The binder covers a patch of loops and helices on gluconokinase from Acytosteliales, a surface that mixes charged, polar and nonpolar side chains. All structures and effects here come from computer prediction, and real binding may differ.

Target sequence: MSTEEPSIQSSVTTCHCVVVMGVSGSGKSVVGYSLSTLLRCKFIDGDDLHPRANILKMASGQPLNDDDRLPWLIRLNDVAFSLSHKNERGVLVCSALKRRYRDILRKDNPGIMFIYLKGSFEVILERLQARSGHFMPSSLLTSQFQALEEPSESEEPDVLHVNIDTGSVEEVSKLCYQMLYQRNF

Starting binder: QELTPEEIFARGEMLMEMDEELADMLDILKEAAKNGDEEAKEAYKEFKKFYKKFNKFSAKFLKKYYKNQ

Co-folded model of the target and the binder:
């Protein structure tokens, strides 16, 4: 429980890091960047933090498994920890599709929150196909949705759900800002 | 060497994720340039050239291995 007043068991936790998550095509980076400007805080793209071994594996066309992702997720956890230790705020972009990945980011980071950019398959597919010149196989997006372990409000109350189907980047980003403000970000 | 079906699919996923990141960065740079950021204006031009080359490579790969989907 996050409050502005201290408690016996733990100090009041302030949110120092929000992770913008979602499938490919949901607009994580552009919304995350816009949000960081509204919050006047750092913008951090998690994909820039992949270790060399992962970069080489992806470049060779080999899939990353959960063991490959662990060192990467630990680096992202360290970024969130550093923000908290320095009393700085940041927006971190990471797909974070599986509960296990989100739990790795949470470890020792009680001030972390997530924004899940939720979009329908149809809207996201249309976005992806427009960018790639109309040849983006739907099976690639299907695999993203199949990998997604959608966070539930009851089991992951630190995840804010934001629907992207009808909103502009500006409108979605302002909603994210308002929801975070209500949570003392 | 010939790519396995698993490798083909993994590369397709990587290309989709890279496409999102590059397109989103271009959108960020375009917006900053509209607001008068001269460094963003120049970066936008260079990233757009790179994105065109990436898109040609990505489309060629996807058409070769996914043309019946």
């Amino acid at each position: 429980m996050s409050t502005e007043e201290p408690s016996i068991q733990s100090s009041v936790t302030t949110c120092h890091c929000v992770v913008v998550m979602g499938v490919s095509g949901s607009g994580k980076s552009v919304v995350g960047y816009s949000l960081s400007t509204l919050l006047r805080c750092k913008f951090i793209d998690g994909d820039d933090l992949h270790p060399r071994a992962n970069i080489l594996k992806m470049a060779s066309g080999q899939p990353l498994n959960d063991d490959d992702r662990l060192p990467w997720l630990i680096r992202l956890n360290d970024v969130a920890f550093s923000l908290s230790h320095k009393n700085e705020r940041g927006v971190l972009v990471c797909s974070a599709l599986k509960r296990r990945y989100r739990d790795i980011l949470r470890k020792d980071n009680p001030g972390i929150m997530f924004i899940y950019l939720k979009g329908s398959f149809e809207v996201i597919l249309e976005r992806l196909q427009a960018r790639s010149g109309h040849f983006m196989p739907s099976s690639l997006l299907t695999s993203q949705f199949q990998a997604l372990e959608e966070p539930s409000e009851s089991e992951e109350p630190d995840v804010l759900h934001v629907n992207i189907d009808t909103g502009s980047v500006e409108e979605v980003s302002k909603l994210c800002y308002q929801m975070l403000y209500q949570r003392n970000f | 060497q010939e790519l396995t079906p698993e490798e083909i699919f993994a590369r397709g996923e990587m290309l989709m994720e890279m496409d999102e990141e590059l397109a989103d960065m271009l959108d960020i740079l375009k917006e900053a340039a509209k607001n008068g950021d001269e460094e963003a204006k120049e970066a936008y031009k260079e990233f757009k050239k790179f994105y065109k080359k990436f898109n040609k490579f990505s489309a060629k790969f996807l058409k070769k291995y996914y043309k019946n989907q």

This 69-residue minibinder has two helices and a tail loop, and begins without a reliably predicted placement on the target. Each candidate edits the reference, the best design so far, and is compared with it.

## Candidate 1: position 21

What does E21K do in the first helix?

Result: It is expected to enhance affinity and becomes the reference. The binder now settles on the target, with Lys21 forming salt bridges to target Asp45 and Asp47. These acids would probably repel the original glutamate.

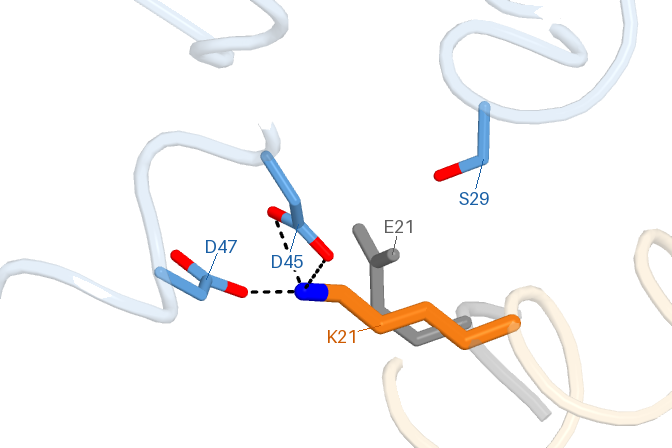
E21K beside target Ser29, Asp45 and Asp47, with the old side chain gray, the new one orange and target residues blue. These views use one predicted model apiece and draw its polar contacts as dashes; only those that persist from model to model count as bonds in the text.

## Candidate 2: positions 9 and 55

What follows from F9Y and N55T, one in each helix?

Result: Predicted affinity is about the same, so neither is kept. Tyr9 retains phenylalanine's packing against target Leu140 and Ser143 but loses Ser139. Where Asn55 grazed target Ser132, Thr55 rests on His134.

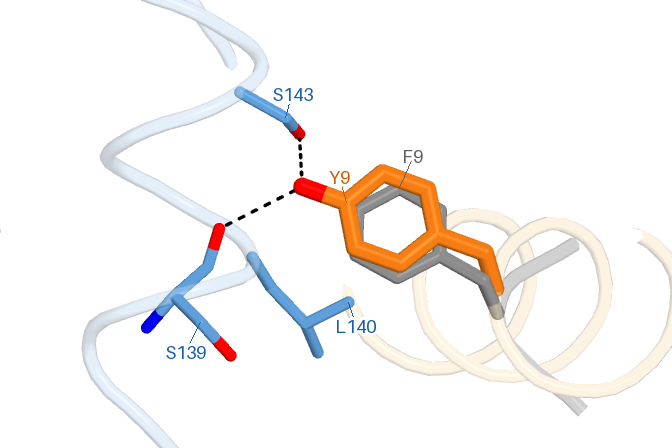
F9Y with target Ser139, Leu140 and Ser143.

## Candidate 3: positions 28 and 69

How do I28D in the first helix and Q69I in the tail fare?

Result: The pair is expected to reduce affinity sharply and is discarded. Ile28 lay against target Val30 and Tyr33, and Gln69 hydrogen-bonded to target Ser139; now the binder has no dependable placement. Charge on a nonpolar patch, the loss of a polar side chain, or both could be responsible.

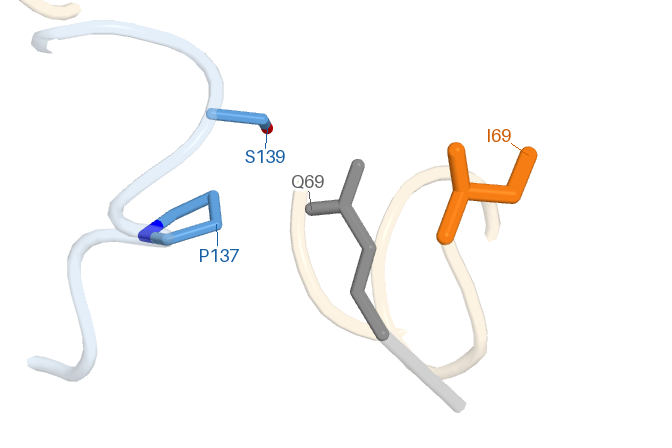
Q69I with target Pro137 and Ser139.

## Candidate 4: position 62

What happens with L62F in the second helix?

Result: Little change in affinity is expected, and the reference stands. Leucine touched target Phe135 and Pro137, while the larger ring reaches His134, Met136, Pro137 and Leu140. Binder Tyr66 also loses target Phe135, perhaps offsetting the broader coverage.

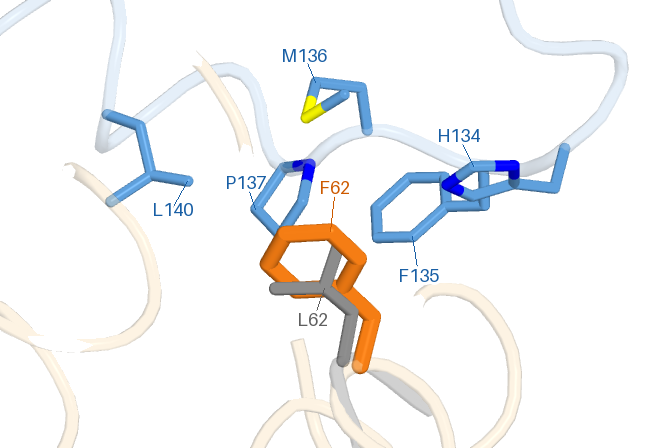
L62F with target His134, Phe135, Met136, Pro137 and Leu140.

## Candidate 5: positions 7 and 51

What comes of E7Y in the first helix and Y51I in the second?

Result: Together they are expected to reduce affinity and are dropped. Tyr7 packs against target Gly61, which glutamate only brushed. Isoleucine lacks the hydroxyl to replace Tyr51's hydrogen bond to the target Arg131 backbone, and binder Leu62 and Tyr66 leave target Phe135. New polar contacts along the first helix apparently fail to compensate.

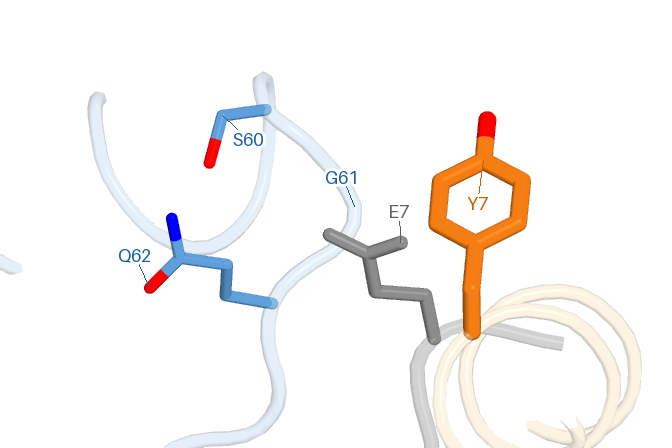
E7Y with target Ser60, Gly61 and Gln62.

## Candidate 6: positions 21 and 62

What if K21Y accompanies L62F?

Result: Reduced affinity is expected, so the reference stays. The model can no longer place the binder with confidence. Since L62F alone was neutral, the likely cause is that uncharged tyrosine cannot replace Lys21's salt bridges to target Asp45 and Asp47.

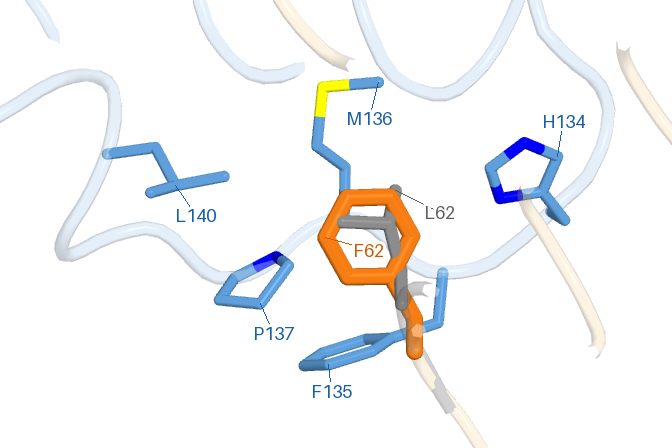
L62F with target His134, Phe135, Met136, Pro137 and Leu140.

## Candidate 7: positions 20 and 59

What do E20D in the first helix and A59G in the second bring?

Result: They are expected to enhance affinity, and both carry forward. Glu20 hydrogen-bonded to the backbone of target Gly25, Ser26 and Gly27. The shorter Asp20 keeps the Gly25 bond and adds a salt bridge to target Arg131, while binder Met16, Glu17 and Asp24 gain contacts. Neither residue at 59 touches the target steadily, though this pairing cannot exclude an indirect effect.

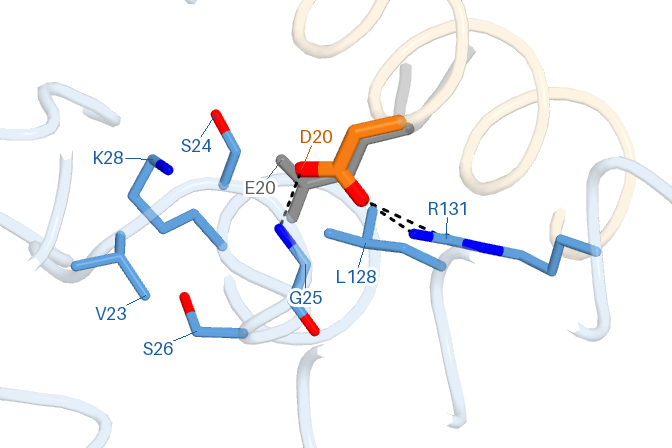
E20D with target Ser24, Gly25, Ser26, Leu128 and Arg131.

## Candidate 8: positions 23 and 66

How does the binder respond to A23G in the first helix and Y66L in the tail?

Result: Enhanced affinity is expected, making this the reference. Leu66 packs against target Pro137 as tyrosine did. Gly23 only skims target Arg131, where alanine pressed against it, and binder Asp20, Asp27 and Tyr51 gain contacts with that arginine. Removing the methyl group may give it room, but neither edit is tested alone.

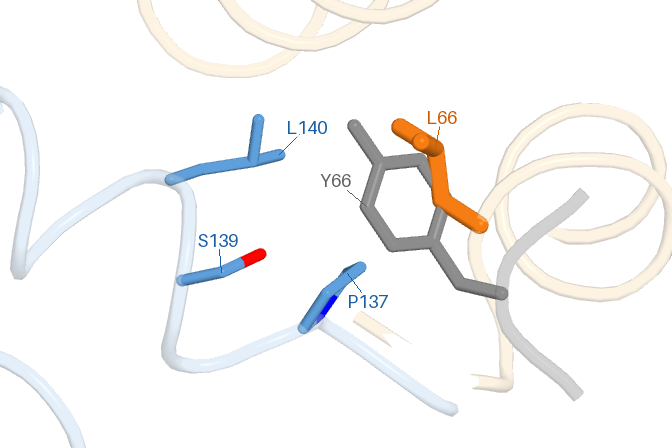
Y66L with target Pro137, Ser139 and Leu140.

## Candidate 9: positions 19, 27 and 62

What is the effect of D19S and D27E in the first helix, along with L62F?

Result: The trio is expected to enhance affinity and is adopted. Ser19, like aspartate, hardly meets the target. Glu27 exchanges Asp27's salt bridge to target Arg131 for packing against Val30. Phe62 adds target Leu140 to leucine's Met136 and Pro137 contacts. Wider nonpolar coverage may help, though L62F was neutral earlier and the credit cannot be divided.

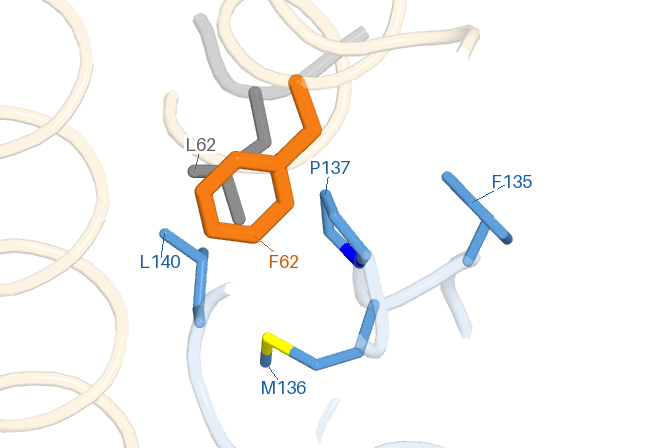
L62F with target Phe135, Met136, Pro137 and Leu140.

## Candidate 10: position 69

What does Q69E do at the tail's tip?

Result: Expected affinity hardly moves, and the edit is set aside. Gln69 hydrogen-bonded to target Ser139 through its backbone. Glu69 bonds there through its side chain and touches target Pro137, apparently an even exchange.

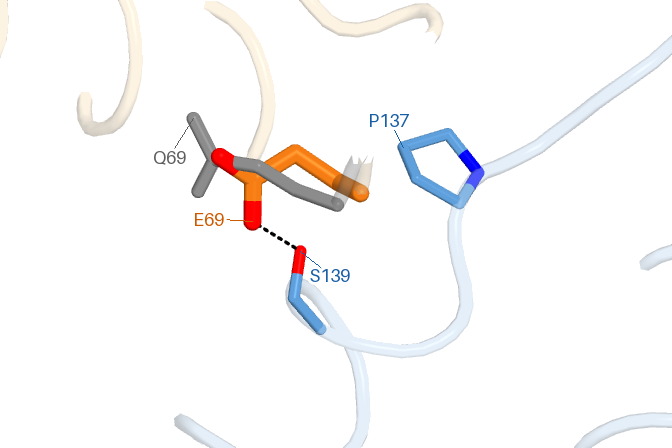
Q69E with target Pro137 and Ser139.

## Candidate 11: positions 66 and 69

What if L66F joins Q69E in the tail?

Result: This combination is expected to enhance affinity and becomes the reference. Phe66 covers target Pro137 and Leu140, as leucine did, while Glu69 now touches target Phe135 and hydrogen-bonds to Ser138 and Ser139. Binder Asn55 and Ser58 gain bonds to target His134, and binder Asp20 bridges to target Arg127. As Q69E alone was neutral, the ring probably seats the tail better, perhaps in concert with the glutamate.

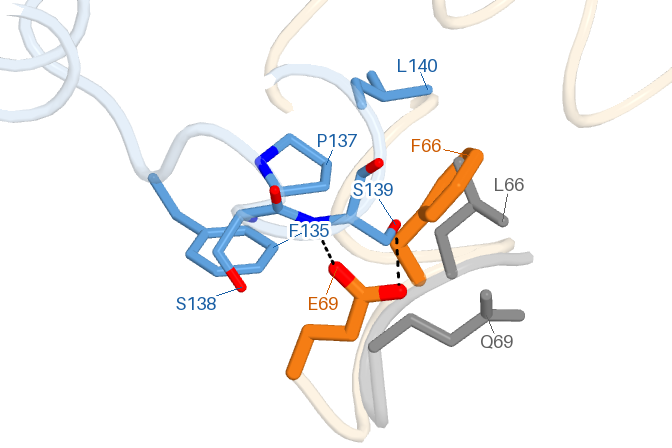
L66F and Q69E with target Phe135, Pro137, Ser138, Ser139 and Leu140.

## Candidate 12: position 66

How does F66E fare?

Result: It is expected to reduce affinity greatly and is not kept. Glu66 leaves target Pro137 and Leu140 for Phe135, and binder Asp20 loses its salt bridge to target Arg127. Tyrosine, leucine and phenylalanine all covered the proline, suggesting that this spot favors a hydrophobic partner.

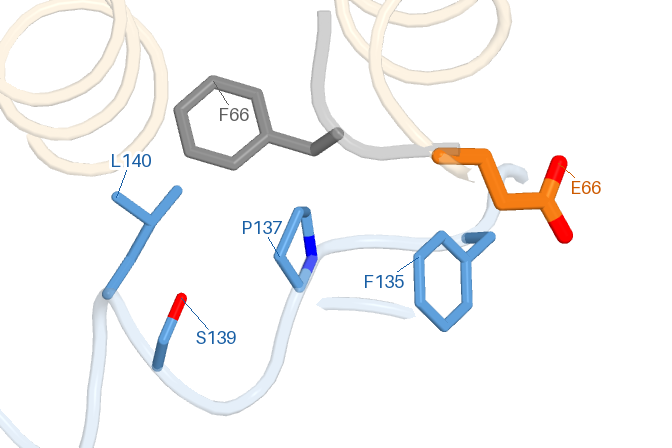
F66E with target Phe135, Pro137, Ser139 and Leu140.

## Candidate 13: positions 9 and 12

What do F9P and G12S do early in the first helix?

Result: The expected effect is reduced affinity, so both are dropped. Phe9 lay across target Ser139, Leu140 and Ser143, whereas proline merely brushes Leu140. Ser12 meets that leucine more fully than glycine did, but binder Met14 and Met16 lose packing. Proline may both leave a gap and distort the helix, although its effect is not isolated.

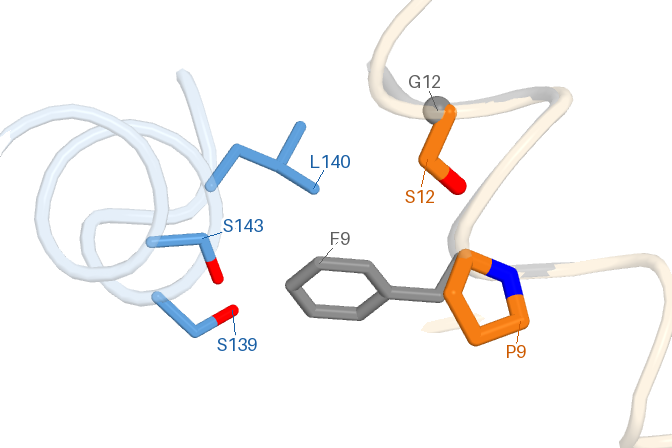
F9P and G12S with target Ser139, Leu140 and Ser143.

## Candidate 14: positions 14 and 59

What follows from M14Y in the first helix and G59A in the second?

Result: Affinity is predicted to hold about level, leaving the reference in place. Tyr14 keeps methionine's contact with target Met58, while binder Ala10 and Arg11 take over target Gln62 and Gly61. Ala59 sits against target His134, which glycine only grazed, but binder Tyr51 and Ser58 lose hydrogen bonds. Gains and losses seem to balance.

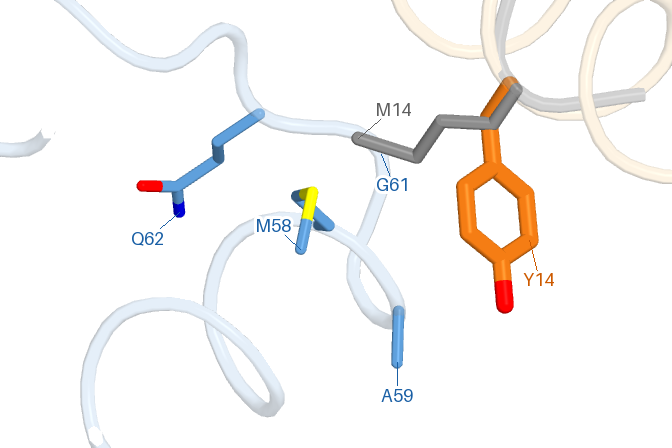
M14Y with target Met58, Ala59, Gly61 and Gln62.

## Candidate 15: positions 23 and 27

What happens with G23R and E27I in the first helix?

Result: They are expected to reduce affinity steeply and are discarded. Ile27 touches target Val30 just as glutamate did. Arg23 lies against target Arg131, where glycine left space, and binder Asp20 and Asp24 lose their salt bridges to target Arg127. Adding a bulky positive group and removing an acid could both be costly beside these arginines.

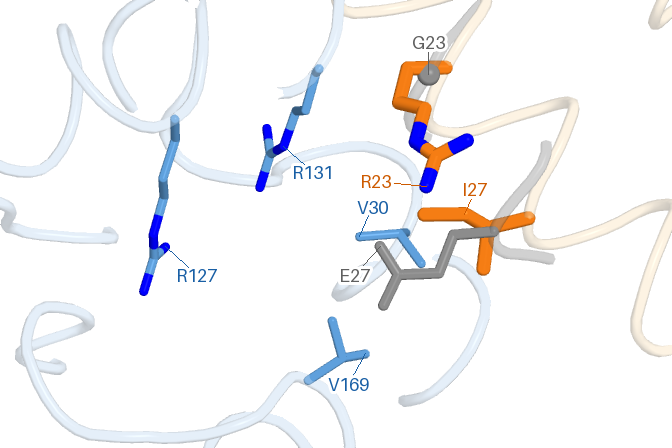
G23R and E27I with target Val30, Arg127, Arg131 and Val169.

## Candidate 16: position 20

What does D20E do alone?

Result: The edit is expected to reduce affinity, so aspartate stays. Asp20 hydrogen-bonded to the target Gly25 backbone, packed against Leu128 and bridged to Arg127 and Arg131. Glu20 merely rests against Gly25. With charge unchanged, the extra methylene probably misplaces the carboxylate, which supports a role for E20D in candidate 7.

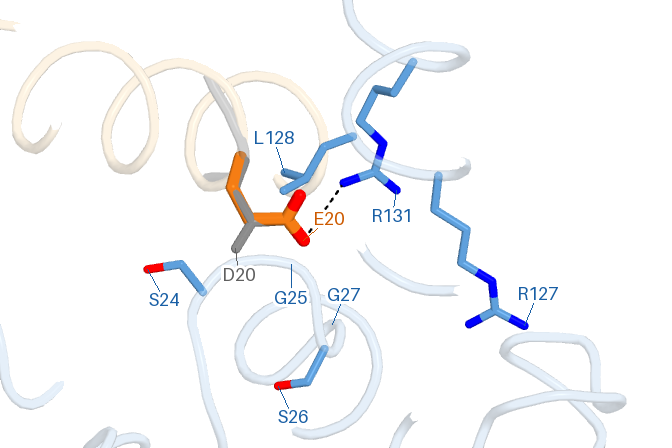
D20E with target Ser24, Gly25, Arg127, Leu128 and Arg131.

## Candidate 17: position 24

What comes of D24Q in the first helix?

Result: No clear shift in affinity is expected, and the reference remains. Gln24 gives up aspartate's salt bridges to target Arg127 and Arg131, but keeps hydrogen bonds to the Ser29 and Val30 backbone and adds one to Lys28. Binder Asp20 loses target Arg127, while binder Glu27 picks up target Arg131. The Arg127 bridges thus seem dispensable here, and may not explain the earlier declines by themselves.

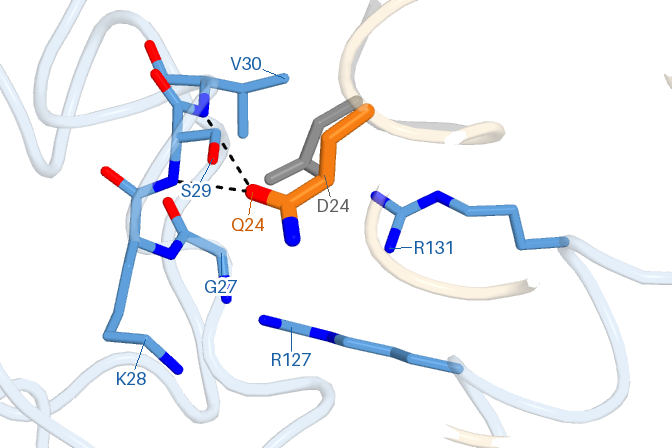
D24Q with target Gly27, Lys28, Ser29, Val30, Arg127 and Arg131.

## What the target wants

The best design is candidate 11, with a confidently modelled interface and far higher predicted affinity than the start. It carries D19S, E20D, E21K, A23G, D27E, A59G, L62F, Y66F and Q69E.

Final binder: QELTPEEIFARGEMLMEMSDKLGDMLEILKEAAKNGDEEAKEAYKEFKKFYKKFNKFSGKFFKKYFKNE

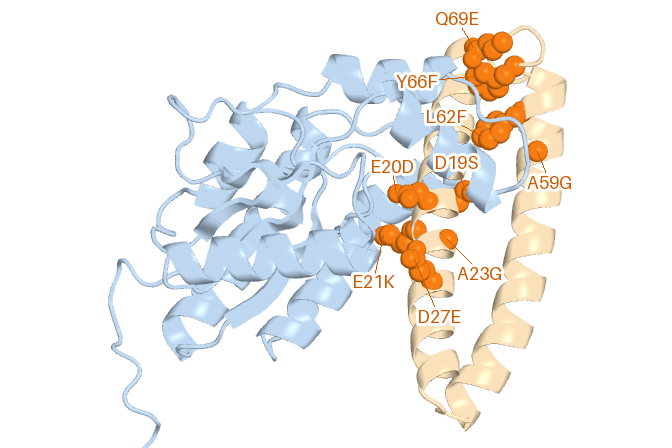
The final complex, with the target pale blue, the binder pale orange and side chains that differ from the start as orange spheres.

On the binder's first helix, the predictions favor a positive lysine at 21, facing target Asp45 and Asp47, and a short acid at 20, between target Gly25 and Arg131. Position 24 accepts aspartate or glutamine against the target backbone, and the best design leaves 23 small.

The modelled interface also rests on hydrophobic packing: binder Phe62 and Phe66 cover target Pro137 and Leu140, binder Phe9 and Met16 also meet that leucine, and binder Ile28 lies on target Val30 and Tyr33. Binder Tyr51 and Glu69 add hydrogen bonds to target Arg131 and Ser139, respectively.

The predictions argue most directly against glutamate at binder positions 20, 21 and 66, and against tyrosine at 21. Proline at 9, arginine at 23, aspartate at 28 and isoleucine at 51 are also suspect, though each appears only alongside another edit.